Designing a minibinder against an Endozoicomonas Ref family protein

The target is a Ref family protein from Endozoicomonas, possibly a single domain of it: MKRQQYKNLAASIGCLACEKMNMPGTPAQLHHPRAGQGMAQRASDYDVIPLCREHHQGSVLSVHMTPVEFKFLFGTEQQLSDETRQRVADLKQQSIGGSYD

The starting design is an 81-residue minibinder: QQILSSKELLEMVFELIRRAMNNGESAKDAAKELAKYVDDDEIKKLLEELIKLPKDDEQEIKRVLIELYRVVMQEAKAEQQ

In silico complex, binder last:
């Protein structure tokens, strides 16, 4: 799967934090985790986590501003990145023959 | 006493989260104190649920804390109208 296709599908999930709050479908930005960046931008594009502005960079509860509390409630960046990859794989599977070849 | 602002309520939920990270007993003690300043029935119910949970039931404590955060955010939006 190409990077841009992956990012588009990841964004289509919506904010994972809002989803865990029973508020699915919140428009998401793509958060790039800092850990494990050997091939900088290319490697990190498959690690992106869809989060709304509030949970991405907000001052109350966000991965950027309150990372410890965010991890406690919603999971680590590794866990959320893994969930995102699984969700993207599931979306592609549901597109029966509809994958863009 | 006075109606807490949406920002004050969110910060108190944040304090509950921080205390739960230390231990469930600290979170339950903070929930008992917060309940004295809350008039909203749904928020009171969630605080009572948190108070009743076993202190070692981290998964259920997290679930209640997430629900408190959601409800307080929704109440804040309703109050802005």
């Amino acid at each position: 799967m190409k990077r841009q296709q992956y990012k588009n599908l990841a964004a289509s999930i919506g904010c994972l934090a809002c989803e865990k709050m029973n508020m699915p479908g919140t428009p998401a930005q793509l958060h790039h985790p800092r850990a494990g960046q050997g091939m900088a931008q290319r490697a990190s594009d498959y690690d992106v986590i869809p989060l709304c502005r509030e949970h991405h960079q907000g001052s109350v509860l966000s991965v950027h501003m309150t990372p410890v509390e965010f991890k406690f409630l919603f999971g680590t960046e590794q866990q959320l990145s893994d969930e995102t990859r699984q969700r993207v794989a599931d979306l592609k599977q549901q597109s029966i023959g509809g994958s863009y070849d | 006493q006075q109606i807490l602002s949406s920002k004050e309520l969110l910060e108190m939920v944040f304090e509950l989260i921080r205390r739960a990270m230390n231990n469930g007993e600290s979170a339950k003690d903070a929930a008992k104190e917060l309940a004295k300043y809350v008039d909203d029935d749904e928020i009171k119910k969630l605080l009572e649920e948190l108070i009743k949970l076993p202190k070692d039931d981290e998964q259920e404590i997290k679930r209640v804390l997430i629900e408190l955060y959601r409800v307080v955010m929704q109440e804040a939006k309703a109050e802005q109208q």

Two binder helices cover the site. From helix 1, Phe14 lies against target Val60, Thr66 and Glu69, while Arg18 forms a salt bridge with that glutamate. Binder Ile17, Ala20 and Met21 gather around target Phe72, joined by Glu58 and Lys62 from helix 4. Farther along helix 4, Ile66, Tyr69 and Arg70 surround the target's own Met21.

All structures and outcomes here are computed, with each verdict resting on a model's scoring of the interface rather than on an experiment. Each variant is compared with the parent sequence, the best design so far, and substitutions are always in the binder.

1. What happens on changing lysine 62 to glutamate and tyrosine 69 to asparagine? Prediction: the variant is a far poorer predicted binder. In the parent, Lys62 hydrogen-bonds to the backbone of target Phe72, and Tyr69 to target Glu54 and His55. The variant cannot be placed reliably, so either the charge reversal or the loss of the ring could be responsible.

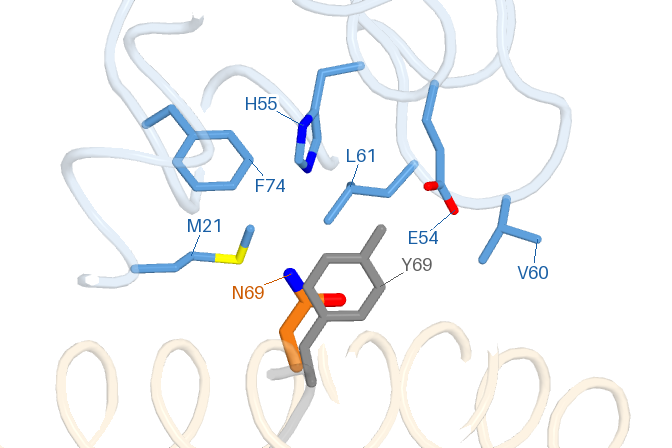
Tyrosine 69 (gray) to asparagine (orange), with target residues in blue, including Met21, Glu54 and His55. In every panel, a dashed line is a polar contact in that particular model; the description keeps to bonds found in a majority of the models.

2. How does the design fare with isoleucine 17 to methionine and alanine 20 to leucine? Prediction: it ranks worse. Met17 keeps isoleucine's contacts with target Glu69, Phe72 and Leu73, but Leu20 loses alanine's contact with Phe72. Although binder Leu65 gains target Leu73, the larger residue at 20 may fit poorly beside the ring.

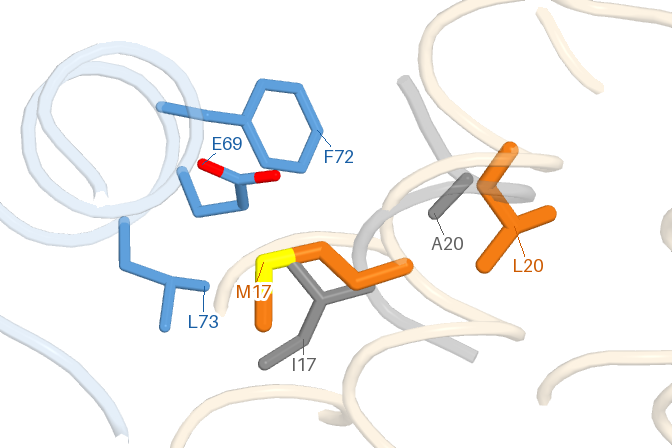
Isoleucine 17 to methionine and alanine 20 to leucine, with target Glu69, Phe72 and Leu73.

3. What if isoleucine 17 to methionine comes with arginine 18 to leucine? Prediction: binding is expected to diminish. Met17 now retains only target Leu73, and Leu18 merely grazes target Glu69. Leucine cannot replace arginine's salt bridge, a plausible cost, though Met17 may share the blame.

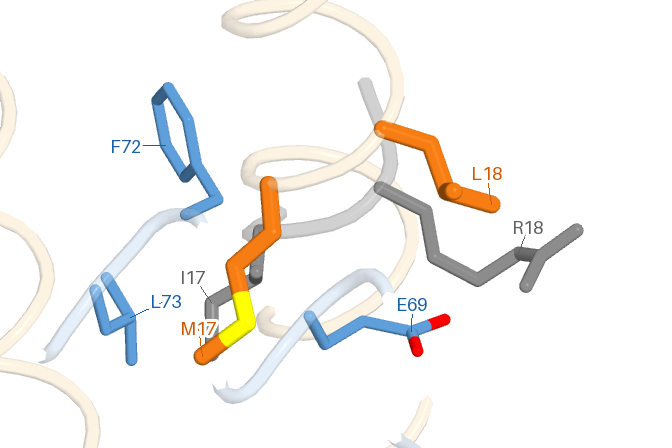
Isoleucine 17 to methionine and arginine 18 to leucine, with target Glu69, Phe72 and Leu73.

4. What follows from methionine 21 to isoleucine and aspartate 41 to glutamate? Prediction: this is a better predicted binder, and it becomes the parent sequence. Ile21 meets target Val68, Glu69 and Phe72 as methionine does, while position 41, on helix 3, has no stable target contact in either form. A less flexible hydrophobic side chain at 21 may help, but neither substitution is tested alone.

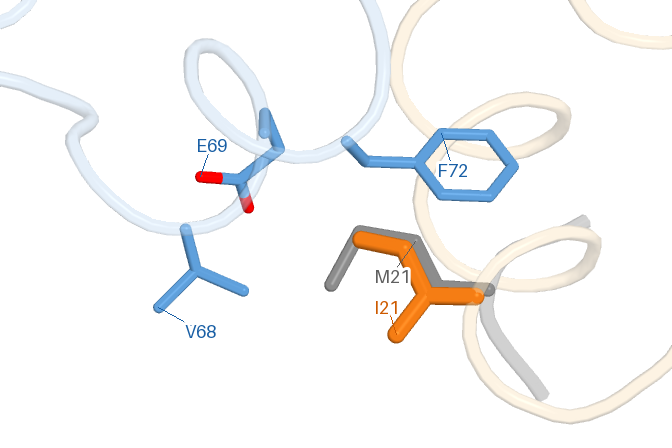
Methionine 21 to isoleucine, with target Val68, Glu69 and Phe72.

5. How about leucine 65 to methionine with tyrosine 69 to phenylalanine? Prediction: the variant is inferior by the score. Position 65 still only brushes target Phe72 and Leu73. Phe69 keeps target Met21 and Leu61 and adds Val60, but has no hydroxyl to bond with His55. Binder Glu58 also loses its packing on target Phe72, and Lys62 its hydrogen bond, so the cost may be spread across the interface.

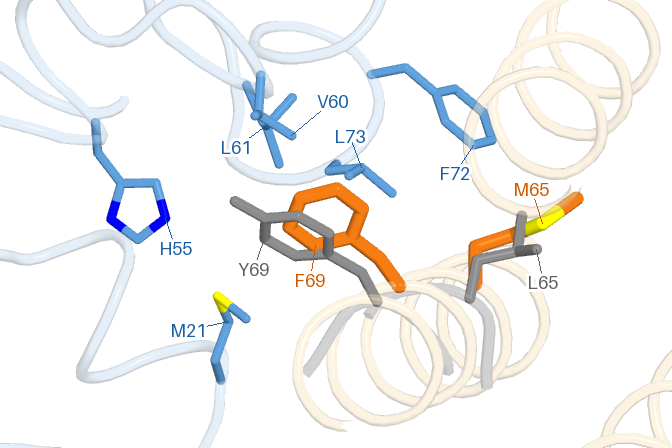
Tyrosine 69 to phenylalanine and leucine 65 to methionine, with target Met21, His55, Phe72 and Leu73.

6. What if tyrosine 69 to phenylalanine is paired with phenylalanine 14 to leucine? Prediction: computed binding is about unchanged, and the parent stays. Of target Val60, Leu61, Thr66 and Glu69, the smaller Leu14 keeps only Val60. Phe69 again gives up the bond to target His55, which suggests that this bond is dispensable in some settings.

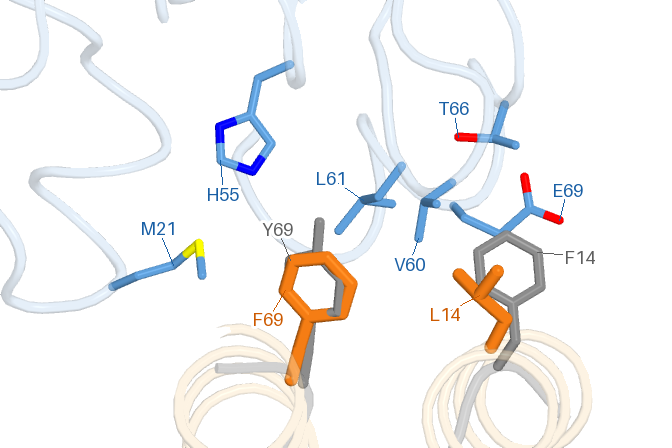
Tyrosine 69 to phenylalanine and phenylalanine 14 to leucine, with target His55, Val60, Leu61 and Thr66.

7. What comes of alanine 20 to leucine and lysine 62 to phenylalanine? Prediction: modelled binding is greatly reduced. Both original residues rest against target Phe72, and the variant has no dependable placement. Crowding there is a possible cause, as is losing the lysine amine that can donate a hydrogen bond.

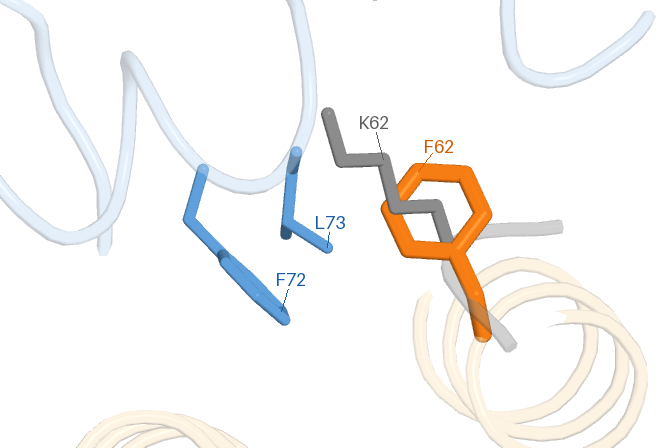
Lysine 62 to phenylalanine, with target Phe72 and Leu73.

8. Where do isoleucine 66 to tyrosine and tyrosine 69 to methionine leave the design? Prediction: it ranks far worse. In the parent, Ile66 nestles against target Met21, Leu73 and Phe74, with Tyr69 alongside on Met21 and Leu61. Moving the ring one helical turn may spoil this fit, though the new arrangement is too uncertain to tell.

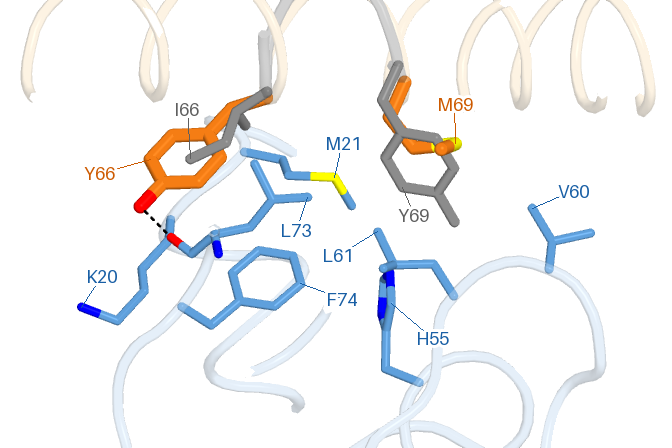
Isoleucine 66 to tyrosine and tyrosine 69 to methionine, with target Met21, His55, Leu73 and Phe74.

9. What is the effect of tyrosine 69 to tryptophan and arginine 70 to leucine? Prediction: the pair is predicted to diminish binding. Trp69 covers target Met21, Val60 and Leu61 without tyrosine's bond to His55, and Leu70 keeps arginine's partners, target Met21 and Met23. Extra hydrophobicity appears insufficient here, even beside methionines.

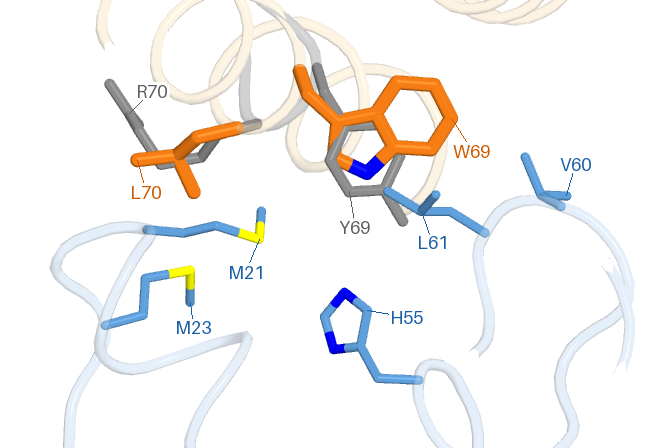
Tyrosine 69 to tryptophan and arginine 70 to leucine, with target Met21, Met23 and His55.

10. What about phenylalanine 14 to threonine with leucine 65 to tyrosine? Prediction: the variant ranks about level with the parent, which is kept. Thr14 trades most of the ring's packing for a hydrogen bond to the backbone of target Val60. Tyr65 settles against target Phe72, which gains binder Ile17 but loses Glu58 and the Lys62 hydrogen bond. Gains and losses may cancel.

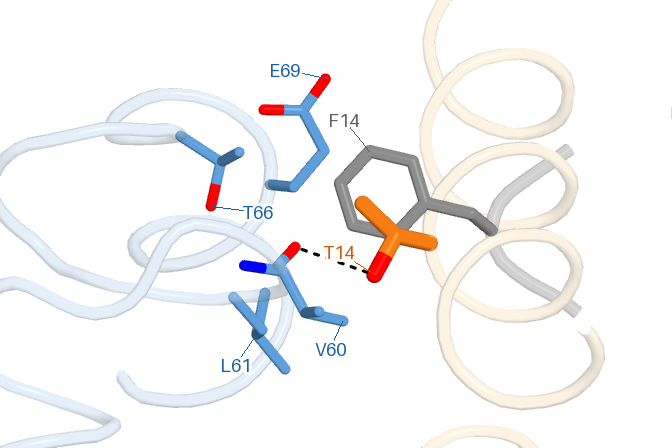
Phenylalanine 14 to threonine, with target Val60, Leu61, Thr66 and Glu69.

11. How do alanine 20 to lysine and arginine 70 to tyrosine compare with the parent? Prediction: the result is far inferior by the score. Lys20 still meets target Phe72, and Tyr70 still meets target Met21 and Met23. The contacts do not explain the drop.

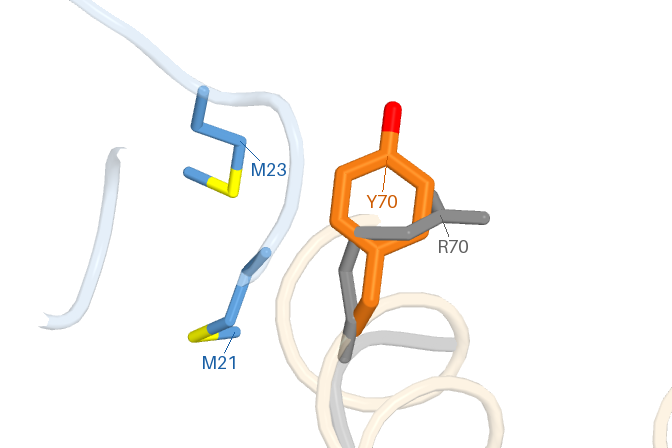
Arginine 70 to tyrosine, with target Met21 and Met23.

12. What if phenylalanine 14 to threonine accompanies leucine 65 to valine? Prediction: this makes a poorer predicted binder. Thr14 only skims target Val60, and Val65 only target Leu73. Binder Met73 gains target Met21 and Met23, but binder Glu58 and Ile66 each lose a partner. Shrinking both side chains may leave too little packing, a shortfall that Tyr65 could offset in variant 10.

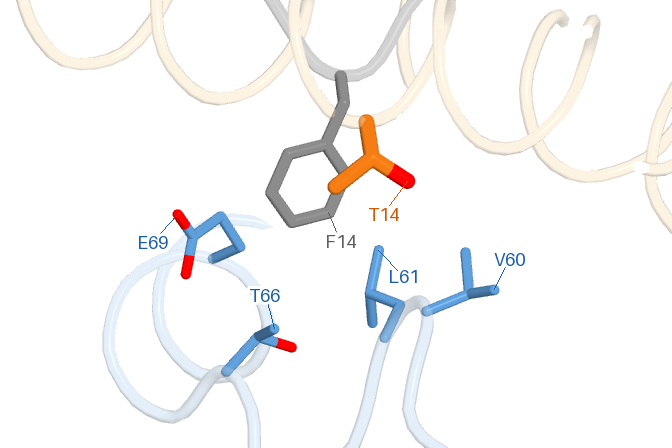
Phenylalanine 14 to threonine, beside target Val60, Leu61, Thr66 and Glu69.

13. What happens with isoleucine 66 to leucine and arginine 70 to tryptophan? Prediction: expected binding is sharply reduced. The original pair flanks target Met21, and no trustworthy arrangement emerges for the variant. Altered branching at 66, a bulky ring at 70, or both may disturb that patch.

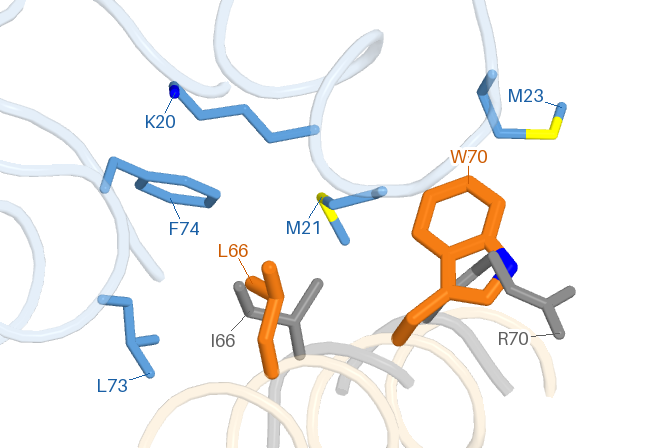
Isoleucine 66 to leucine and arginine 70 to tryptophan, with target Met21, Met23, Leu73 and Phe74.

14. How does the design respond to phenylalanine 14 to leucine and isoleucine 17 to valine? Prediction: it ranks better, and both substitutions enter the parent sequence. Leu14 releases target Val60 but keeps Leu61, Thr66 and Glu69, while Val17 retains target Glu69 and Leu73. Binder Tyr69 gains target Phe74, so the smaller side chains may let the helices seat differently. Leu14 also appears in the neutral variant 6, so its value may depend on its partners.

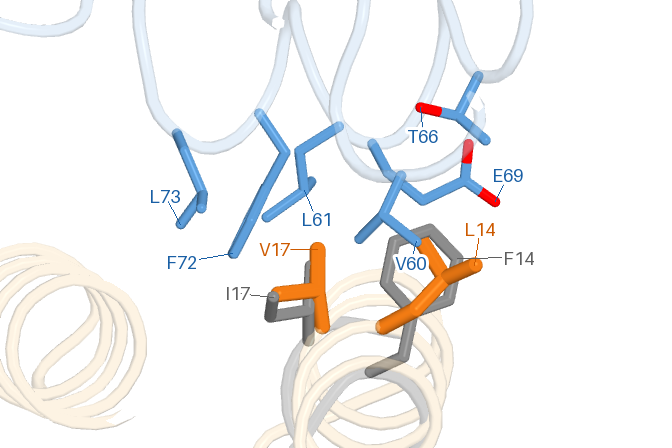
Phenylalanine 14 to leucine and isoleucine 17 to valine, with target Leu61, Thr66, Glu69 and Leu73.

15. What do isoleucine 3 to leucine and methionine 12 to phenylalanine do? Prediction: modelled binding is essentially unchanged, and neither is kept. Position 3, in a loop, and position 12, in helix 1, make no lasting target contact before or after, which probably accounts for the result.

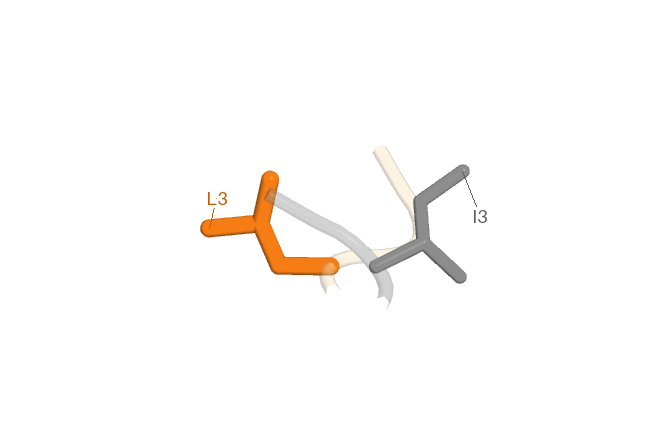
Isoleucine 3 to leucine, with no target residue near enough to draw.

16. And glutamine 2 to histidine with isoleucine 3 to leucine? Prediction: the two designs are comparable by the score, so the parent stands. Old and new residues alike sit in the N-terminal loop without engaging the target.

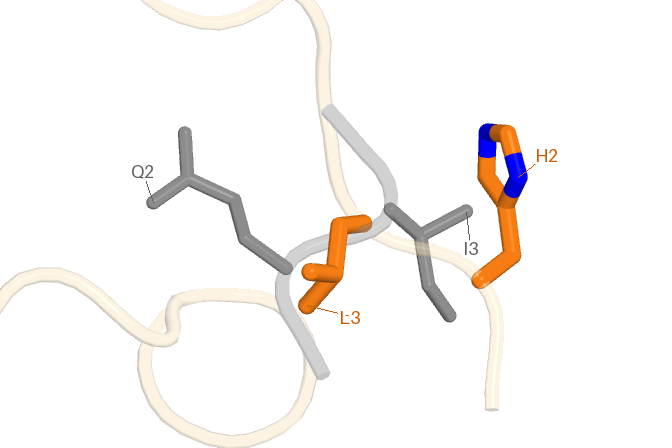
Glutamine 2 to histidine and isoleucine 3 to leucine, with the old binder overlaid on the new pose and no target residue nearby.

17. What results from leucine 46 to isoleucine and lysine 77 to arginine? Prediction: computed binding is improved, and the variant becomes the parent sequence. Position 46, on helix 3, stays out of steady contact. Lys77 brushes target Met23, whereas Arg77 also lightly reaches target Cys18 and Thr26. Such faint contacts hardly explain the gain, and neither substitution can be credited alone.

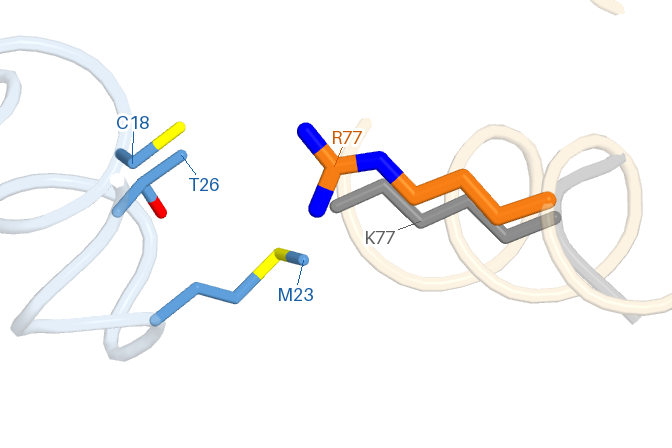
Lysine 77 to arginine, with target Cys18, Met23 and Thr26.

18. What about serine 6 to glycine and asparagine 22 to arginine? Prediction: the variant ranks about the same and is not carried forward. Both positions lie in helix 1 and lack a stable target partner in either form, so the added flexibility and charge seem to matter little.

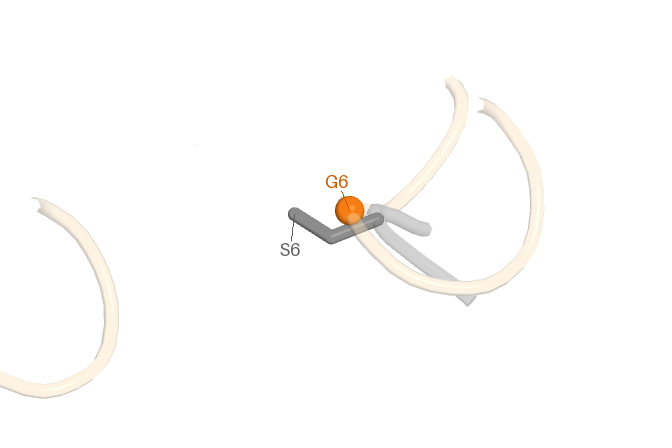
Serine 6 to glycine, with no target residue close enough to show.

The best design overall is variant 17, a far better predicted binder than the start, with a confidently modelled interface. It carries Leu14, Val17, Ile21, Glu41, Ile46 and Arg77.

Its sequence is: QQILSSKELLEMVLELVRRAINNGESAKDAAKELAKYVDDEEIKKILEELIKLPKDDEQEIKRVLIELYRVVMQEARAEQQ

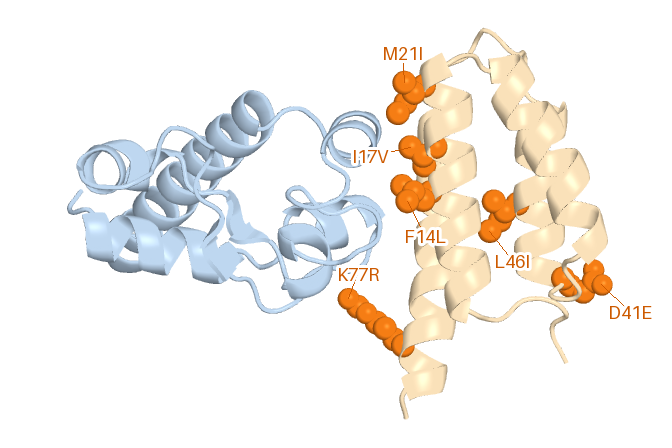
The final complex, with the target pale blue, the binder pale orange and side chains that differ from the start as orange spheres.

What, then, does this target want? Because substitutions come in pairs, the lessons for single positions are inferences. On helix 1, the predictions favor modest aliphatic side chains: Leu14 against target Leu61 and Thr66, Val17 against target Leu73, and Ala20 and Ile21 against target Phe72. They also favor keeping Arg18 paired with target Glu69.

On helix 4, they favor Lys62 bonding to the backbone of target Phe72 with Glu58 packed nearby, Ile66 against target Met21 and Leu73, Tyr69 bonding to target His55, and Arg70 along target Met21 and Met23. Phenylalanine at binder position 69 is tolerated in only one of its pairings. Every variant that enlarges binder Ala20, puts methionine at 17, or replaces Arg18, Lys62, Ile66 or Arg70 ranks worse, so the predictions argue against those changes, especially new aromatic rings at 62, 66 or 70.